# Refining a minibinder against an OmpH family outer membrane protein

The target was a bacterial OmpH family outer membrane protein.

Target sequence: MKRVKYIATALLFLALQGAAHAQQLKIGLVDFQKALNDVEEGKRAKASLKAQFDQKQNALTAKQNQLKSLKDQLETQRAALSGDAMKQKEAEYRDKFLDLQKTLGQFRNEISTKESEMTQSIIVRLRKTVQSVGQRENYNLIFETSQDAVLYAPGATDLTAQVVQAFNSGK

Starting minibinder sequence: SDEIEELIEVLKEAIKKLRKAKKDFFSKIKIVSAIAEISDDLKKELSKVSGLSKSEAEDFYLYAVLELLKVLQ

The predicted pose of the binder on its target:
Amino acid sequence: MKRVKYIATALLFLALQGAAHAQQLKIGLVDFQKALNDVEEGKRAKASLKAQFDQKQNALTAKQNQLKSLKDQLETQRAALSGDAMKQKEAEYRDKFLDLQKTLGQFRNEISTKESEMTQSIIVRLRKTVQSVGQRENYNLIFETSQDAVLYAPGATDLTAQVVQAFNSGK
Amino acid sequence: SDEIEELIEVLKEAIKKLRKAKKDFFSKIKIVSAIAEISDDLKKELSKVSGLSKSEAEDFYLYAVLELLKVLQ
């Protein structure tokens, strides 16, 4: 009788320790898309990219206007120009249009590359910041949520604002 | 011809969709890439239209690219 009581008491104690340990699982969530937009470096990167975009768009618009002007000259001067002078002016128009196409291609490539470089740089540092927050706050797991990968997590803590604050402070 | 009229309608629909998509700065970046891609595709499609002179194909291509670029303005 007494040996059975001691065995039952020991098993209950072990079960209680296991239950207490399981209750300490700590799960976090971070929205990288929101964090990217909210960090100060992300805001500065967006502003820099917009300035470059606007500069390139203005250059492209200037070339469009030059091309429109050259087309108007061709139409106005057709009767007054010799066949050879007209062919030369038509070649100039075609060359200006090829330059416009080249400029559009360069615009696409340069702005897309710059956006990718800026985004990738910030994401790498966001991942490091998340790891630092997770270690400091004793999280077991932290999930990224911007792609709808987490559909239900009522017990998880949204760390996005805390990660943004840590990122901005360099911690 | 019917092929050119179809290309005109495709171009008009593309411009309409691009204008609806132009909502913020990041959509403008995607629109630049779309214009460049549509321009390249149009060049290929015009080379396939039988009975179209090189001059006529170039004139339509120039018109279409200039109309697409107005979306950015």
């Amino acid at each position: 009788m007494k040996r059975v009581k001691y065995i039952a008491t020991a098993l209950l104690f072990l079960a209680l320790q296991g239950a207490a340990h399981a209750q300490q699982l700590k799960i976090g969530l971070v929205d990288f898309q929101k964090a990217l937009n909210d960090v100060e470096e992300g805001k500065r990167a967006k502003a820099s990219l917009k300035a470059q975009f606007d500069q390139k768009q203005n250059a492209l618009t200037a070339k469009q206007n030059q091309l429109k002007s050259l087309k108007d000259q061709l139409e106005t001067q057709r009767a007054a120009l010799s066949g050879d002078a007209m062919k030369q002016k038509e070649a100039e128009y075609r060359d200006k249009f090829l330059d416009l196409q080249k400029t559009l291609g360069q615009f696409r490539n340069e702005i897309s590359t710059k956006e990718s470089e800026m985004t990738q740089s910030i994401i790498v540092r966001l991942r490091k910041t998340v790891q630092s927050v997770g270690q400091r706050e004793n999280y077991n797991l932290i999930f990224e949520t911007s792609q709808d990968a987490v559909l239900y997590a009522p017990g998880a803590t949204d760390l996005t604002a805390q990660v943004v604050q840590a990122f901005n402070s360099g911690k | 011809s019917d092929e050119i009229e179809e290309l005109i309608e495709v171009l008009k629909e593309a411009i309409k969709k691009l204008r609806k998509a132009k909502k913020d700065f990041f959509s403008k970046i995607k629109i630049v890439s779309a214009i460049a891609e549509i321009s390249d595709d149009l060049k290929k499609e015009l080379s396939k239209v039988s009975g179209l002179s090189k001059s006529e194909a170039e004139d339509f291509y120039l018109y279409a690219v200039l109309e697409l670029l107005k979306v950015l303005q």

Every structure and binding outcome here was computed rather than measured.

## F26->Y, E37->D and L69->I

The F26->Y, E37->D and L69->I replacements together boosted predicted affinity. Binder Y26 lay against target K46, as F26 had. E37 had only grazed target R108, whereas the shorter D37 formed a salt bridge with it. I69 kept leucine's contact with target Q64 but traded L104 for L60 and L100. The salt bridge may have helped, though the replacements were not separated. This candidate became the parent.

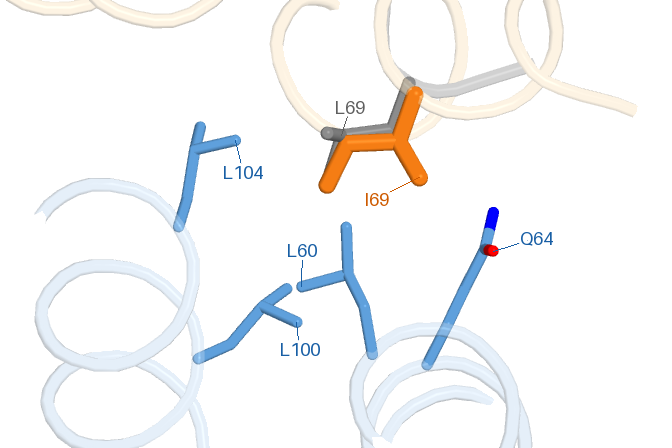
L69->I, with the old side chain in gray, the new one in orange, and target L60, Q64, L100 and L104 in blue. Here and below, any dashes link polar atoms that lie close in one sampled model; some don't hold up in repeat predictions, and the text doesn't count them.

## S33->Y and L62->K

For S33->Y with L62->K, predicted binding was far lower. In the parent, S33 sat against target R108, and L62 against the hydrophobic target residues L67, Y93 and F97. The candidate could not be placed reliably on the target. A bulky ring at 33 or a charge at 62 could each have been responsible, and neither was kept.

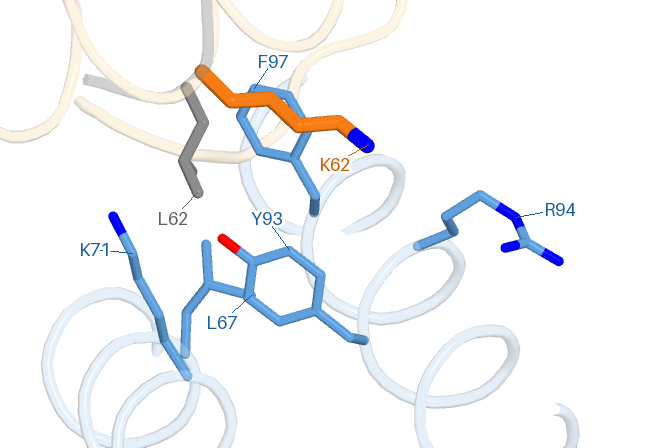
L62->K, laid onto the parent's pose, with target L67, K71, Y93, R94 and F97.

## F25->L

In the F25->L candidate, modelled binding was stronger than in the parent. Leucine kept the ring's contacts with target L49, K50 and F53 and gave up K46, suggesting that a smaller hydrophobic side chain fitted this patch well. Distant shifts may also have mattered: binder E58 gained a salt bridge with target R94 and binder I69 reached target L104, while binder L62 and L66 lost target L67 and Q64, respectively. L25 was carried forward.

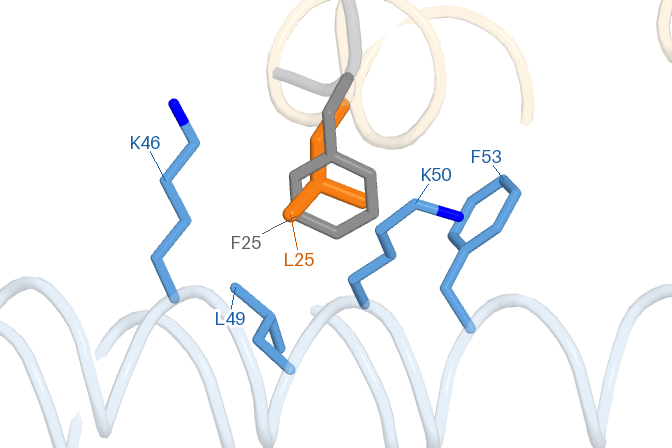
F25->L with target K46, L49, K50 and F53.

## E58->Q and V65->Q

The E58->Q and V65->Q replacements severely compromised predicted affinity. Neutral Q58 lost the salt bridge to target R94 and found no lasting partner. V65 had rested on target F97, whereas Q65 only skimmed F97, Q101 and L104. A polar amide was probably a poor substitute for valine beside that aromatic ring, although the lost charge may have contributed. The parent stayed.

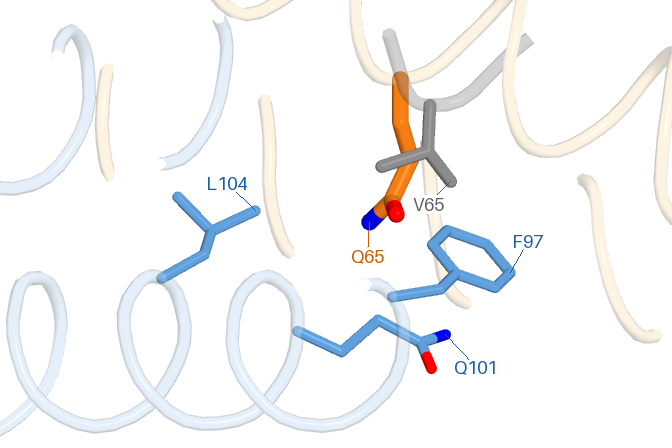
V65->Q with target F97, Q101 and L104.

## Y61->K and L62->Q

For Y61->K with L62->Q, computed binding was higher. Y61 had lain against target F97 and hydrogen-bonded to target Q101, but K61 hardly reached either. Q62 kept leucine's contact with F97.

These local changes did not explain the gain. Elsewhere, binder S39 gained a backbone hydrogen bond with target Q101, binder L66 met target L100, and binder E58 lost its salt bridge to target R94, so the helices may have settled differently. Both replacements entered the parent.

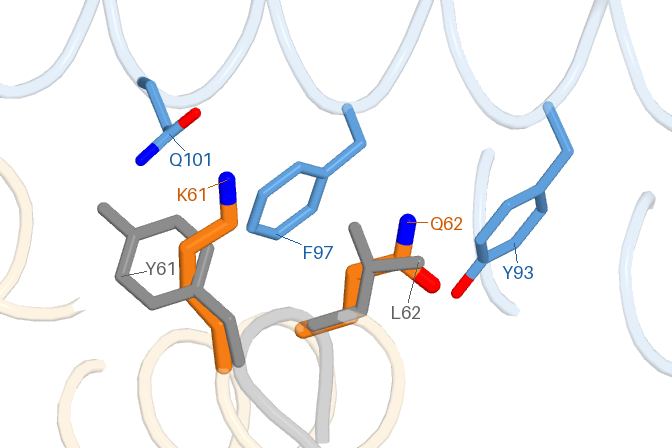
Y61->K and L62->Q with target Y93, F97 and Q101.

## V32->T and A36->V

With V32->T and A36->V, the predicted association was much weaker than in the parent. T32 still met target F107 and R108 but lost F53, while V36 touched target L104 and R108 as alanine had. Binder S33 gained a hydrogen bond to R108, but binder S39, D40 and L66 lost their respective links to target Q101, R108 and L100. A hydroxyl among aromatic rings, or extra bulk at 36, may have unsettled the interface. The pair was dropped.

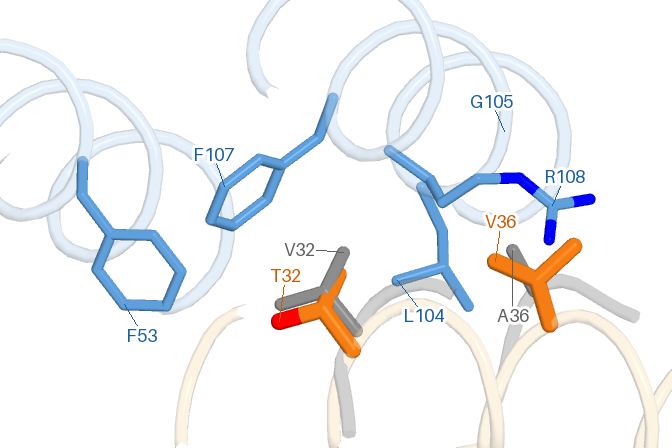
V32->T and A36->V with target F53, L104, G105, F107 and R108.

## L25->V and V32->M

The L25->V and V32->M replacements left predicted affinity about the same. V25 retained target L49, K50 and F53, and M32 retained target F53, F107 and R108. Gains elsewhere, including a salt bridge from binder D24 to target K46, came with losses such as binder I35's contact with target L104. Both positions seemed to tolerate a different hydrophobic shape, at least in combination. The parent was unchanged.

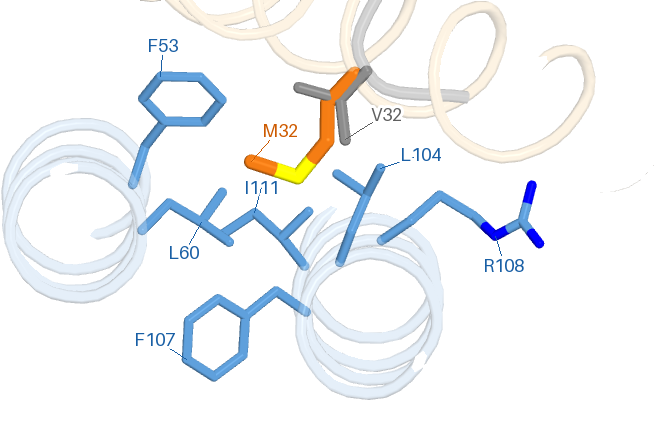
V32->M with target F53, L60, L104, F107, R108 and I111.

## I35->N

For I35->N, expected binding was much lower. The parent's I35 leaned on target L104, and with asparagine no trustworthy bound arrangement emerged. Since this replacement came alone, the loss traced to position 35. The L104 contact had vanished harmlessly in the previous candidate, so asparagine probably did more than remove it, perhaps weakening the helix or the binder's own hydrophobic packing. I35 stayed.

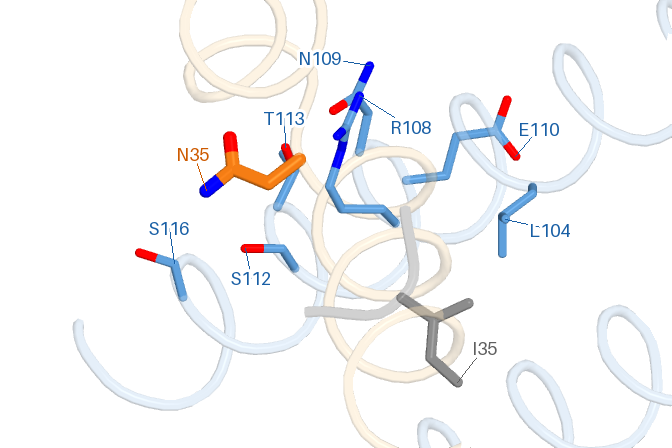
I35->N, superimposed on the parent's pose, with target residues including L104, R108 and N109.

## K61->M and Q73->I

In the K61->M and Q73->I candidate, the modelled interaction was weaker than in the parent. M61, like lysine, only brushed target F97 and Q101. At the binder's C-terminus, Q73 had hydrogen-bonded to target Q64, while I73 made only glancing contact with target Q57, T61 and Q64. Losing a hydrogen bond on this polar patch was a plausible cause, though it was not isolated. Neither replacement was kept.

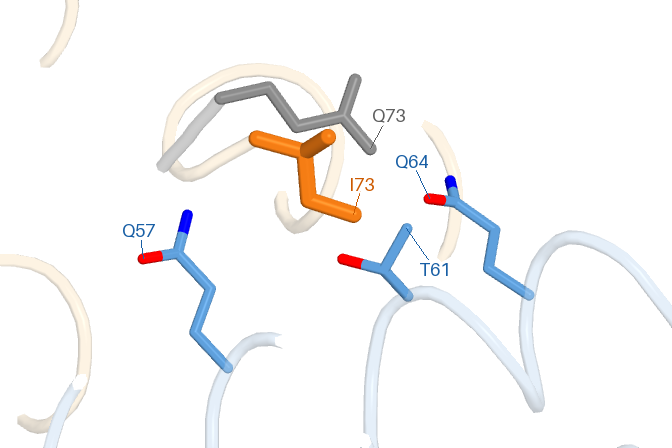
Q73->I with target Q57, T61 and Q64.

## I69->L

For I69->L, predicted binding held roughly steady. The restored leucine kept target L60 and L100 and added Q64 and L104. Meanwhile, binder I35 lost target L104, and binder L66 lost both target L100 and a backbone hydrogen bond with Q64. Gains and losses apparently balanced, suggesting that either isomer suited this leucine-rich surface. The parent retained I69.

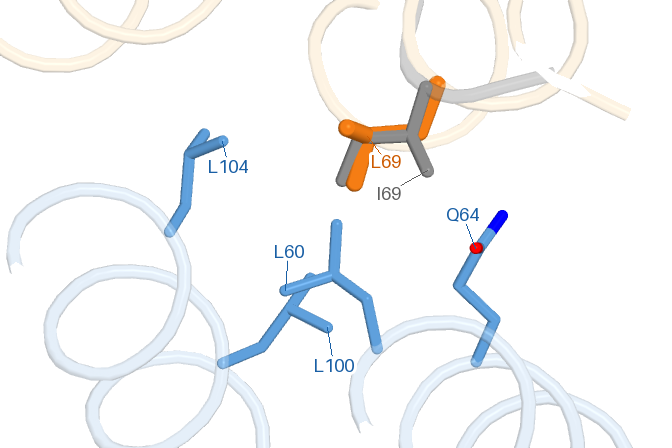
I69->L with target L60, Q64, L100 and L104.

## D37->N and K70->A

The D37->N and K70->A replacements made little difference to computed affinity. N37 offered target R108 a hydrogen bond in place of the salt bridge, and binder position 70 barely reached target Q64 before or after. A neutral polar partner for the arginine therefore seemed adequate at 37. The parent remained as it was.

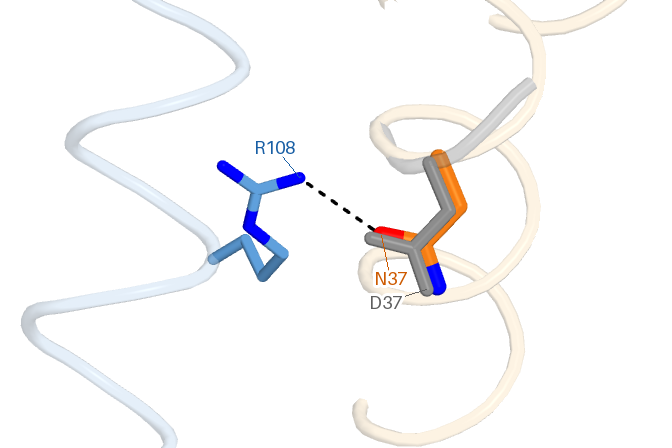
D37->N with target R108.

## L25->E and Y26->E

With L25->E and Y26->E, predicted binding was far weaker than in the parent. L25 had nestled against target L49, K50 and F53, and Y26 against target K46 and E115. The candidate had no dependable placement. Despite the nearby target lysines, glutamates probably suited this site poorly: they removed hydrophobic surface, and the one at 26 risked repelling E115. Both were discarded.

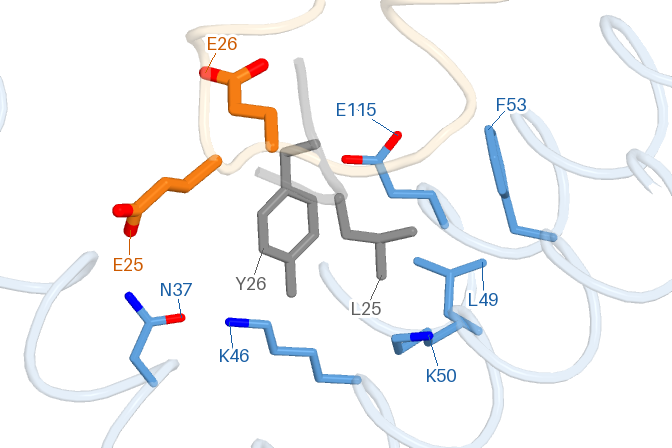
L25->E and Y26->E, laid onto the parent's pose, with target N37, K46, L49, K50, F53 and E115.

## I35->Y, A36->W and K61->L

The I35->Y, A36->W and K61->L replacements sharply reduced predicted affinity. In the parent, I35 and A36 both met target L104, A36 also met target R108, and K61 grazed target F97 and Q101. No convincing complex emerged for the candidate. Large rings at 35 and 36 may have prevented the helix from lying close to the target, but no single replacement could be blamed. None was carried forward.

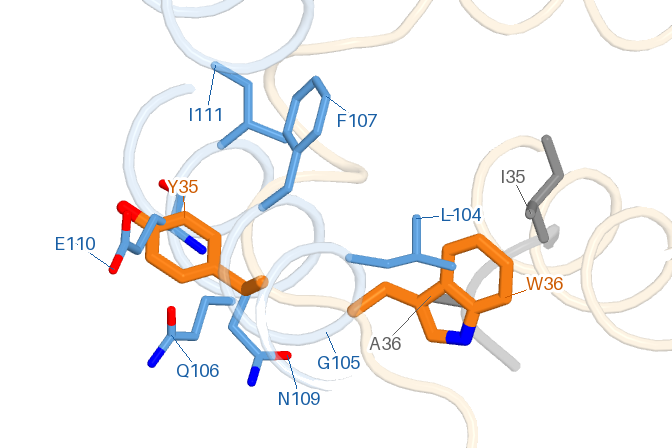
I35->Y and A36->W, overlaid on the parent's pose, with target residues including L104, G105, F107 and I111.

## K28->N and D37->S

For K28->N with D37->S, modelled binding was essentially level. N28 lay against target F53 as lysine had. S37 lost the salt bridge and scarcely touched target R108, while binder Q73 gained a hydrogen bond to target T61. The charge at 37 again looked dispensable, perhaps because binder D40 also paired with R108. The parent was retained.

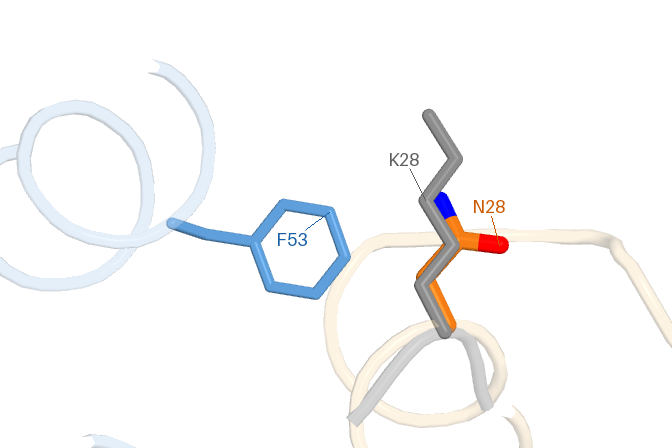
K28->N with target F53.

## L25->F, Y26->G and D37->E

In the L25->F, Y26->G and D37->E candidate, the predicted hold on the target was far weaker than in the parent. F25 kept target L49, K50 and F53, but G26 lost tyrosine's contacts with target K46 and E115. E37 only skimmed target R108, and binder I29 lost target L49. Glycine was a likely contributor, since it removes side-chain packing and tends to destabilize helices, though phenylalanine at 25 had also fared worse than leucine earlier. The candidate was set aside.

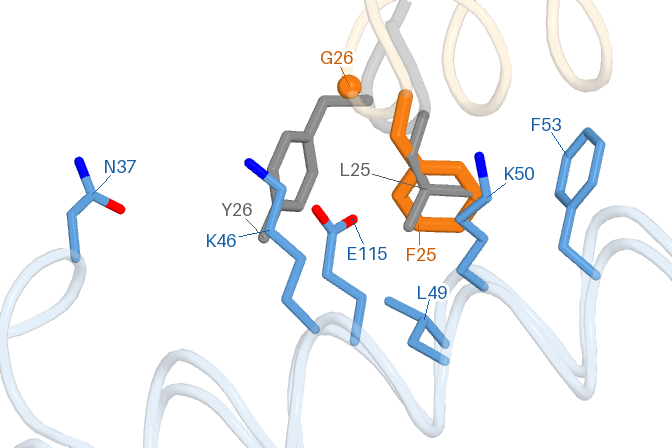
L25->F and Y26->G with target N37, K46, L49, K50, F53 and E115.

## The final design

The best design carried F26->Y, E37->D, L69->I, F25->L, Y61->K and L62->Q. It was predicted to bind far better than the start, with a confidently modelled interface along its second and third helices.

Final sequence: SDEIEELIEVLKEAIKKLRKAKKDLYSKIKIVSAIADISDDLKKELSKVSGLSKSEAEDFKQYAVLELIKVLQ

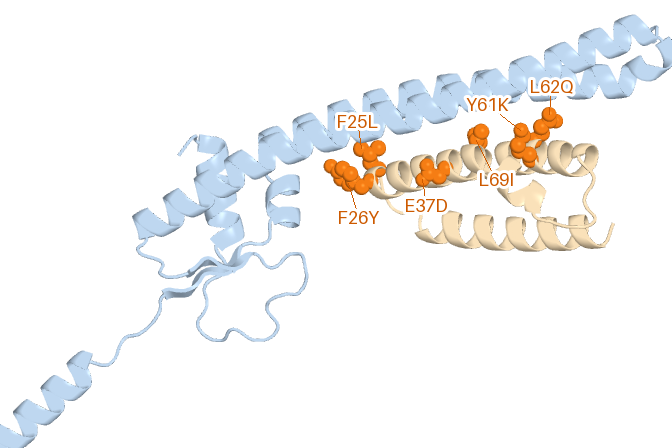
The whole final complex, with the target in pale blue, the binder in pale orange, and side chains that differ from the start as orange spheres.

## What this target wants from a binder

Along the binder's second helix, the predictions favored hydrophobic side chains at 25, 29 and 32, covering target L49, F53, F107 and I111. Leucine did better than phenylalanine at 25, and V25 with M32 was tolerated. The best design also had an aromatic ring at 26 against target K46 and E115, and isoleucine at 35 with a small alanine at 36 beside target L104. Binder D37 and D40 paired with target R108, although candidates with asparagine or serine at 37 did about as well.

Along the third helix, the predictions favored valine at 65 on target F97, leucine at 66 by target L100, and isoleucine or leucine at 69 on target L60 and L100. Lysine at 61 and glutamine at 62 helped as a pair. Polar binder residues S39 and Q73 supplied hydrogen bonds to target Q101 and Q64, respectively.

The clearest thing to avoid was asparagine at 35. Other warnings came only from combined replacements: glutamates at 25 and 26, glycine at 26, polar residues at 32 or 65, added bulk at 33, 35 or 36, lysine at 62, and isoleucine at 73 all appeared in candidates predicted to bind more weakly.